Engineer: The target is a bacterial peptidyl-prolyl cis-trans isomerase: MVIIEMENGGVMKAELYPETAPKTVENFIKLVKEGFYDGLIFHRVIPGFMIQGGCPEGTGMGGPGYSIFGEFEQNGFPNPVKHTRGVLSMARAMDPDSAGSQFFIMHEAAPHLDGSYAAFGKVVEGMEVVDQIASQPTDRNDRPKEEQKIRRITIE

The starting minibinder is: QEEEDEEEALEEAREVFKQAVEDDDALSAGHYLYKKAEESGSRKAILALEIFMRLHEEAEEEFKEQ

Modelled complex:
Amino acid sequence: MVIIEMENGGVMKAELYPETAPKTVENFIKLVKEGFYDGLIFHRVIPGFMIQGGCPEGTGMGGPGYSIFGEFEQNGFPNPVKHTRGVLSMARAMDPDSAGSQFFIMHEAAPHLDGSYAAFGKVVEGMEVVDQIASQPTDRNDRPKEEQKIRRITIE
Amino acid sequence: QEEEDEEEALEEAREVFKQAVEDDDALSAGHYLYKKAEESGSRKAILALEIFMRLHEEAEEEFKEQ
Repeated sequence: MVIIEMENGGVMKAELYPETAPKTVENFIKLVKEGFYDGLIFHRVIPGFMIQGGCPEGTGMGGPGYSIFGEFEQNGFPNPVKHTRGVLSMARAMDPDSAGSQFFIMHEAAPHLDGSYAAFGKVVEGMEVVDQIASQPTDRNDRPKEEQKIRRITIE
Repeated sequence: QEEEDEEEALEEAREVFKQAVEDDDALSAGHYLYKKAEESGSRKAILALEIFMRLHEEAEEEFKEQ
């Protein structure tokens, strides 16, 4: 279980699925324990879709300096988790093995992502915080006008 | 008429996919097509999304062949 605390006091709790996406969860937990996500933002927010964060530069272009294997069906790895409301999944480039640190949390279900992205967990408490972030005014690049900053992520 | 819709869906899917490759951003491109299909319910829009998803999968397979 991970606890995502926002700088403004909002708290989200997410369950992780190490049996479903073992390398993805291992990497996420490693980054959490290192404090990698502390102070990072949700830099891309699309209401009705998802909120995306975990970029060390806050631009969507950065990562931890390495990539992990893409644990999803279209990459030859069974992952039956559907992208329903609250699911955590890894952002990536066109290369299926390009995920690093960036992740997104589903605001609403997006079944067209199923089998194409490594879903690895789900919000079990605090979806109203996800809804708050998703509703923030954004610029033309979907970046919140007021920073949605992660104070810290901890393991429970 | 089905053939015209299929050709238009193919053309749209290829154009959207080409842009997704150039931008390195399949997530936004897929969402765009998904929302069109969901809001309209049209056969053409649904097919465009399906073709895009196939193109995306095929591109992933090419990386694995290297």

Analyst: All structures and effects on binding here are computed, not measured, and reflect how a structure prediction model rates the interface.

Engineer: The first candidate combines p.Leu27Ile and p.Phe63Ser in the binder. What happens?

Analyst: Leu27, in helix 2, sits against the target's Phe49, Phe104, Leu113 and Tyr117, with a backbone hydrogen bond to Tyr117. Phe63, in helix 3, covers target Met94, Asp95 and Pro96. Predicted affinity decreases. Ile27 loses Leu113 and the hydrogen bond, while Ser63 only grazes Pro96. Either loss of packing could be responsible, and the starting design remains the reference.

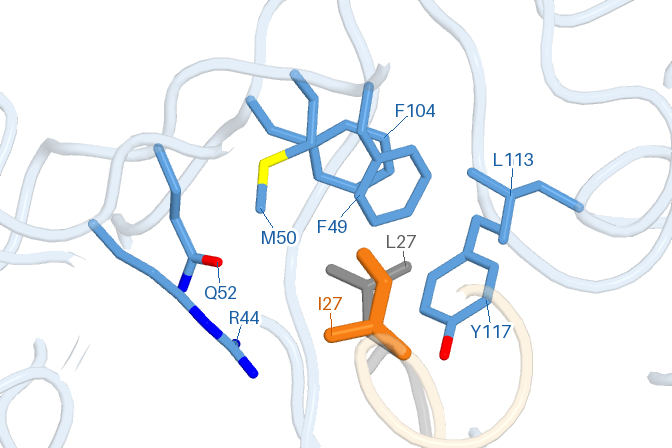
The p.Leu27Ile site, with the old side chain gray, the new one orange, and target residues including Phe49, Phe104 and Leu113 blue. These views use one predicted model apiece and draw its polar contacts as dashes; the text goes by what most predictions agree on, which may be fewer bonds.

Engineer: What about p.Asp24Leu?

Analyst: This loop aspartate touches target Ala93 and hydrogen-bonds to the Met94 backbone. The modelled interface deteriorates. Leucine merely brushes target Met61, and binder His56 loses its bond to target Arg92. A nonpolar side chain probably cannot replace the loop's polar attachment.

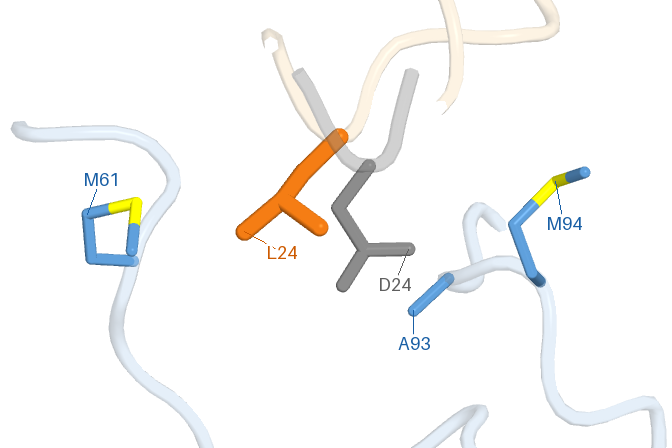
Mutation p.Asp24Leu beside target Met61, Ala93 and Met94.

Engineer: And p.Phe17His, in helix 1?

Analyst: Phe17 rests on target Met94. This candidate is inferior by the score. Histidine hardly reaches the methionine, suggesting that the larger, more hydrophobic ring covers it better.

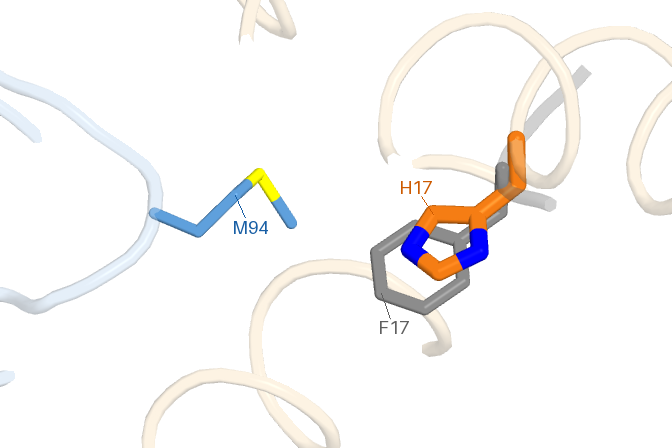
Mutation p.Phe17His with target Met94.

Engineer: How does p.His31Tyr fare?

Analyst: His31, in helix 2, lies against target Phe49. Predicted affinity is essentially unchanged. Tyrosine also reaches target Ile46, but the added contact brings no evident benefit, so the reference stands.

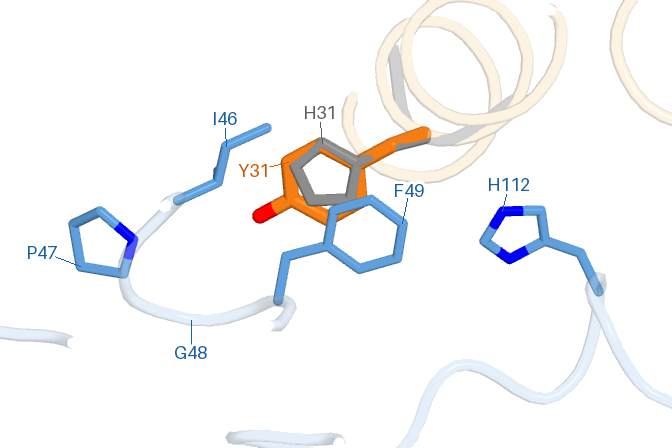
Mutation p.His31Tyr near target Ile46 and Phe49.

Engineer: What does p.Glu61Arg do?

Analyst: Glu61, in helix 3, has no stable contact with the target. The modelled interface improves, and this becomes the reference. Arginine has none either, but binder Lys64 gains packing against target Pro96 and a salt bridge to Asp97. Reversing the charge may favor that neighboring pairing indirectly.

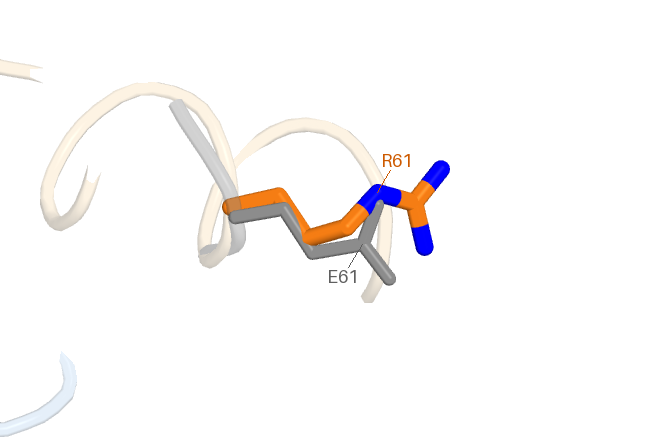
Mutation p.Glu61Arg, with no target residue close enough to draw.

Engineer: What comes of p.Leu27Phe with p.Tyr34Asn?

Analyst: Leu27 occupies the target's hydrophobic pocket around Phe49, and Tyr34, further along helix 2, meets target Pro111 and His112. The candidate is about level by the score and is not kept. Phe27 adds target Met50, while Asn34 retains only His112. A gain may offset a loss, or both may be neutral.

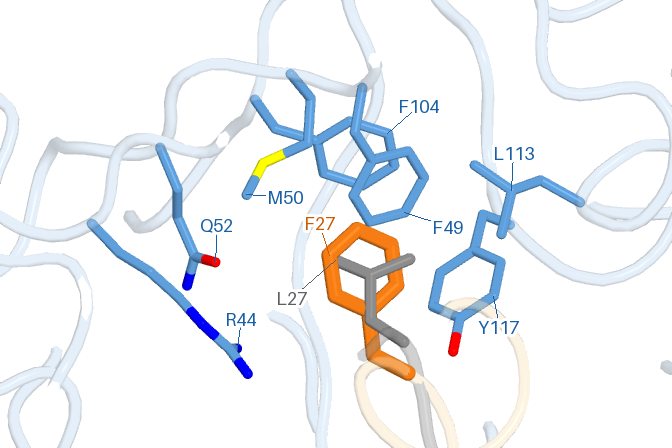
Mutation p.Leu27Phe among target Phe49, Met50, Phe104 and Tyr117.

Engineer: And p.Leu27Trp?

Analyst: The leucine contacts target Phe49, Phe104, Leu113 and Tyr117. Predicted affinity decreases sharply. The model cannot settle on a reliable bound arrangement, so there are no new contacts to interpret. Tryptophan may simply be too bulky for the pocket.

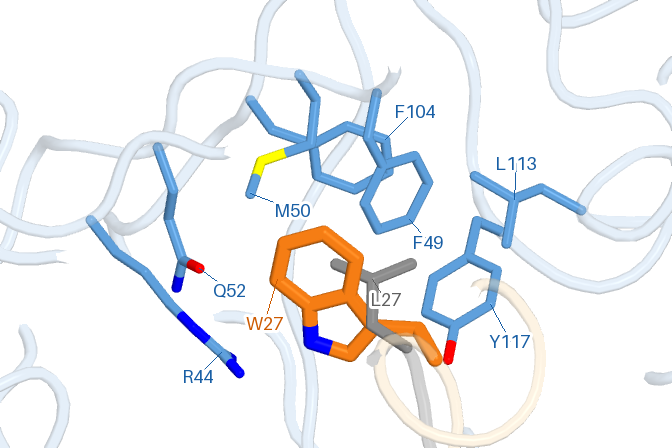
Mutation p.Leu27Trp with target Phe49, Phe104, Leu113 and Tyr117.

Engineer: What follows from p.Gly30Asp?

Analyst: Gly30, in helix 2, just skims target His112. The modelled interface deteriorates greatly. Aspartate makes only glancing contact with target His112, Leu113 and Tyr117, while binder His56 and Glu57 lose their packing on target Tyr117 and Gln74. There is probably little room for a charged group at this hydrophobic rim.

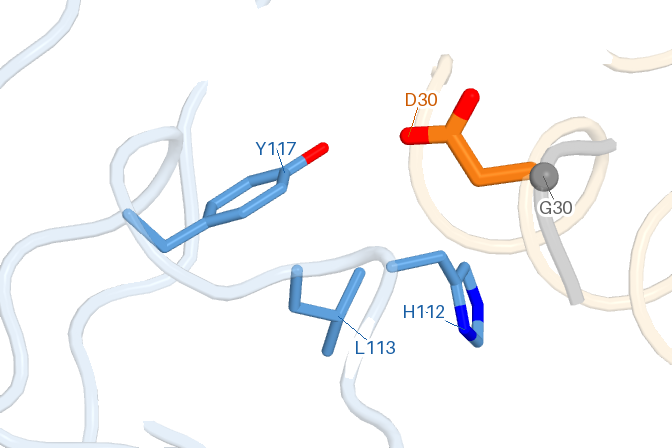
Mutation p.Gly30Asp beside target His112, Leu113 and Tyr117.

Engineer: How about p.Glu60Ser?

Analyst: Glu60, in helix 3, forms a salt bridge with target Arg92, hydrogen-bonds to Gln74 and touches Pro96. Predicted affinity increases, making this the reference. Serine keeps Pro96 and hydrogen-bonds to Arg92 and the Met94 backbone, although binder Asp24 loses its own bond to that backbone. A short hydroxyl side chain seems to fit better than a long carboxylate, even at the cost of a salt bridge.

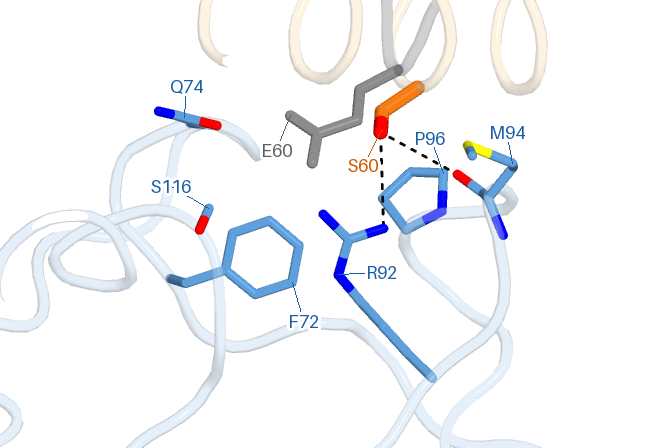
Mutation p.Glu60Ser among target Gln74, Arg92, Met94 and Pro96.

Engineer: What happens with p.Met53Asn?

Analyst: Met53, in helix 3, leans on target His112. The candidate is inferior by the score. Asparagine scarcely meets the ring, probably being too short and polar to replace methionine's packing.

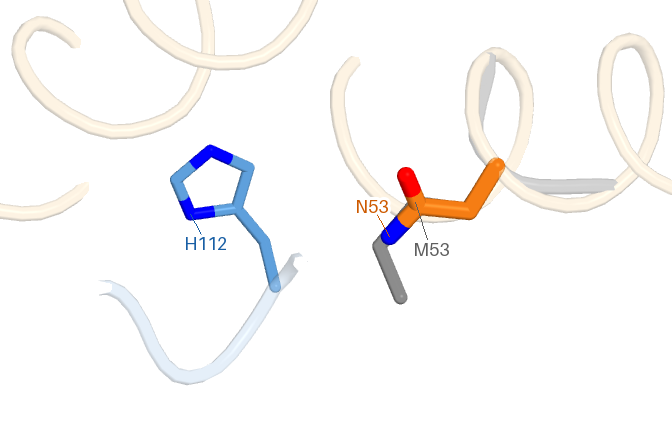
Mutation p.Met53Asn with target His112.

Engineer: And p.Leu27Phe together with p.His56Ile?

Analyst: Leu27 fills the pocket, while His56, in helix 3, hydrogen-bonds to target Arg92 and contacts Met94 and Tyr117. The modelled interface deteriorates. Phe27 again adds target Met50, but Ile56 keeps only Met94, and binder Ser60 loses its bond to that residue's backbone. Losing histidine is a plausible cause, though neither mutation is isolated.

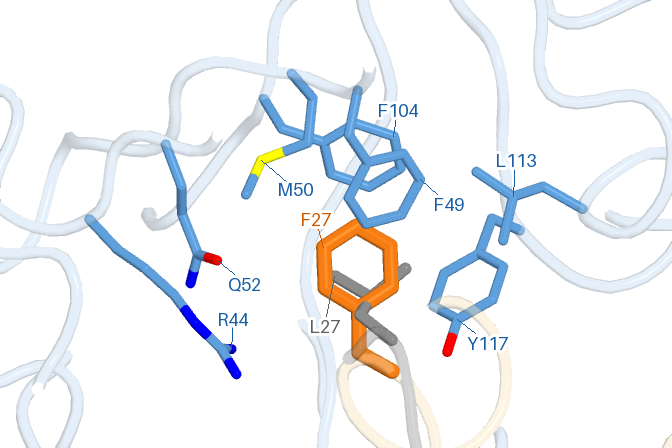
Mutation p.Leu27Phe near target Phe49, Met50 and Tyr117.

Engineer: What about p.Leu27Val?

Analyst: Leucine spans target Phe49, Phe104, Leu113 and Tyr117. This candidate is far inferior by the score. Valine loses Phe104 and Leu113, so its shorter, beta-branched side chain likely leaves the pocket underfilled.

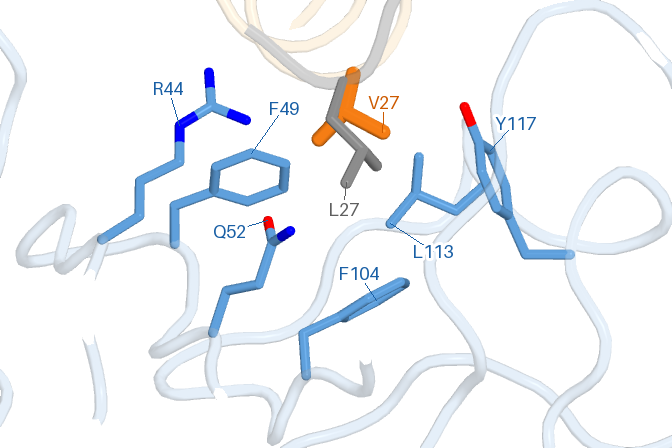
Mutation p.Leu27Val among target Phe49, Phe104, Leu113 and Tyr117.

Engineer: How does p.Tyr34Ser compare?

Analyst: Tyr34 lies across target Pro111 and His112. Predicted affinity holds roughly steady, and the reference stays. Serine gives up Pro111 but touches and hydrogen-bonds to His112, which may compensate for the missing ring.

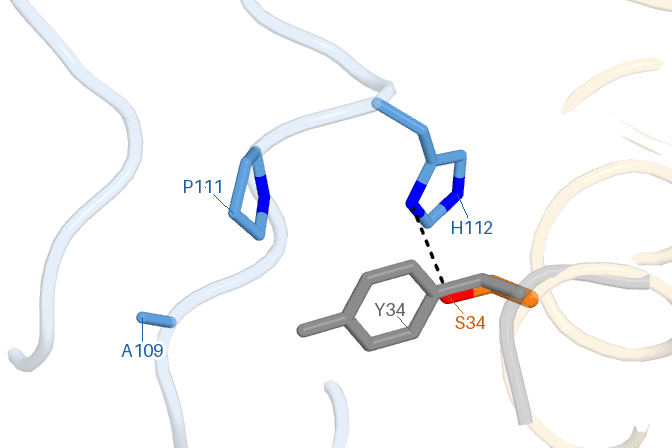
Mutation p.Tyr34Ser beside target Ala109, Pro111 and His112.

Engineer: What do p.Asp25His and p.Glu57Gln do together?

Analyst: Asp25, in the loop, forms a salt bridge with target Arg44, and Glu57, in helix 3, touches target Gln74. Predicted affinity decreases. Both replacements still contact those partners, but the salt bridge disappears, as does the bond from binder His56 to target Arg92. The lost charge pairing may matter, but the mutations' effects cannot be separated.

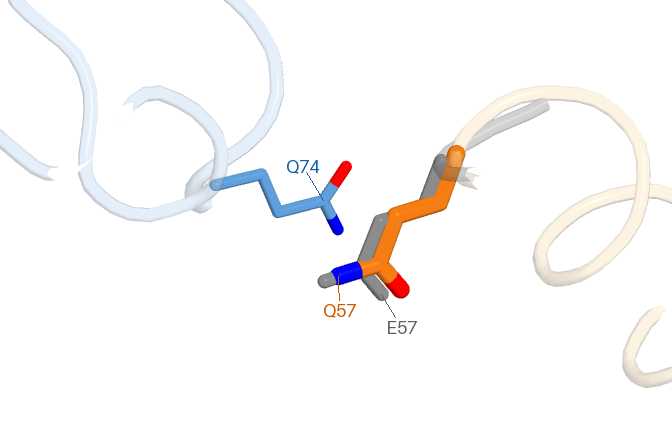
Mutation p.Glu57Gln with target Gln74.

Engineer: And p.His31Tyr with p.Phe63Ala?

Analyst: His31 meets target Phe49, and Phe63 now rests on target Met94 and Asp95. The candidate is superior by the score and becomes the reference. Tyr31 contacts target Ile46, Gly48 and Phe49 and hydrogen-bonds to the Gly48 backbone. Ala63 keeps its partners, and binder Ala59 gains Met94, though binder His56 loses its bond to target Arg92. Alanine may let helix 3 settle closer, but tyrosine alone is neutral only on an earlier reference, so the credit stays with the pair.

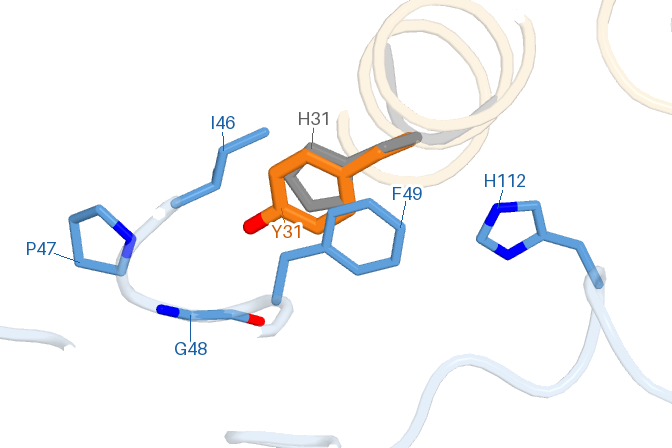
Mutation p.His31Tyr near target Ile46, Gly48 and Phe49.

Engineer: What is the effect of p.His56Asn?

Analyst: His56 still nestles against target Met94 and Tyr117. The modelled interface deteriorates. Asparagine only brushes target Arg92 and Met94, and binder Leu49 and Ala59 lose their contacts. The ring's packing appears useful even without its hydrogen bond.

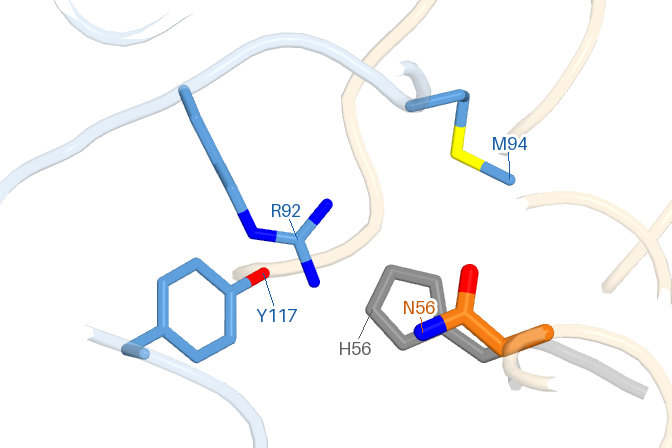
Mutation p.His56Asn among target Arg92, Met94 and Tyr117.

Engineer: How about p.Leu27Phe with p.Arg43Leu?

Analyst: Leu27 sits in its usual pocket, and Arg43, in helix 3, has no lasting target contact. Predicted affinity is about the same, so neither is kept. Leu43 stays unengaged, and Phe27 adds target Met50, but binder Tyr31 and His56 lose target Gly48 and Tyr117, respectively. These changes may cancel out.

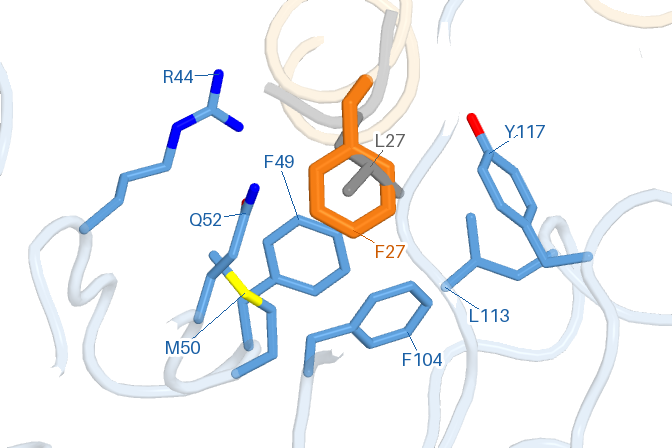
Mutation p.Leu27Phe with target Phe49, Met50, Leu113 and Tyr117.

Engineer: Which design is best overall?

Analyst: The one carrying p.His31Tyr, p.Glu60Ser, p.Glu61Arg and p.Phe63Ala is far superior to the start by the score, and its interface is confidently predicted. Its sequence is: QEEEDEEEALEEAREVFKQAVEDDDALSAGYYLYKKAEESGSRKAILALEIFMRLHEEASREAKEQ

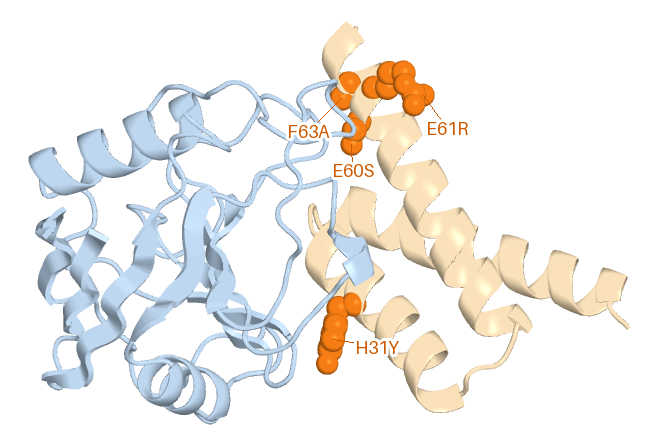
The final complex, with the target pale blue, the binder pale orange and side chains that differ from the start as orange spheres.

Engineer: What does this target want from a binder?

Analyst: The predictions favor leucine at binder position 27, in the target pocket of Phe49, Phe104, Leu113 and Tyr117. Phenylalanine seems tolerated there, though it appears only alongside other mutations. They also favor binder Phe17 and His56 against target Met94, and binder Met53 against target His112.

Among polar binder residues, they favor Ser60 bonding to target Arg92 and the Met94 backbone, arginine over glutamate at 61, aspartate over leucine at 24, and probably Asp25 opposite target Arg44. Binder Tyr31 and Ala63 are favored as a pair, while position 34 accepts a small polar residue.

The predictions argue most strongly against valine or tryptophan at 27 and aspartate in place of Gly30, and also against smaller polar side chains at 17, 53 and 56.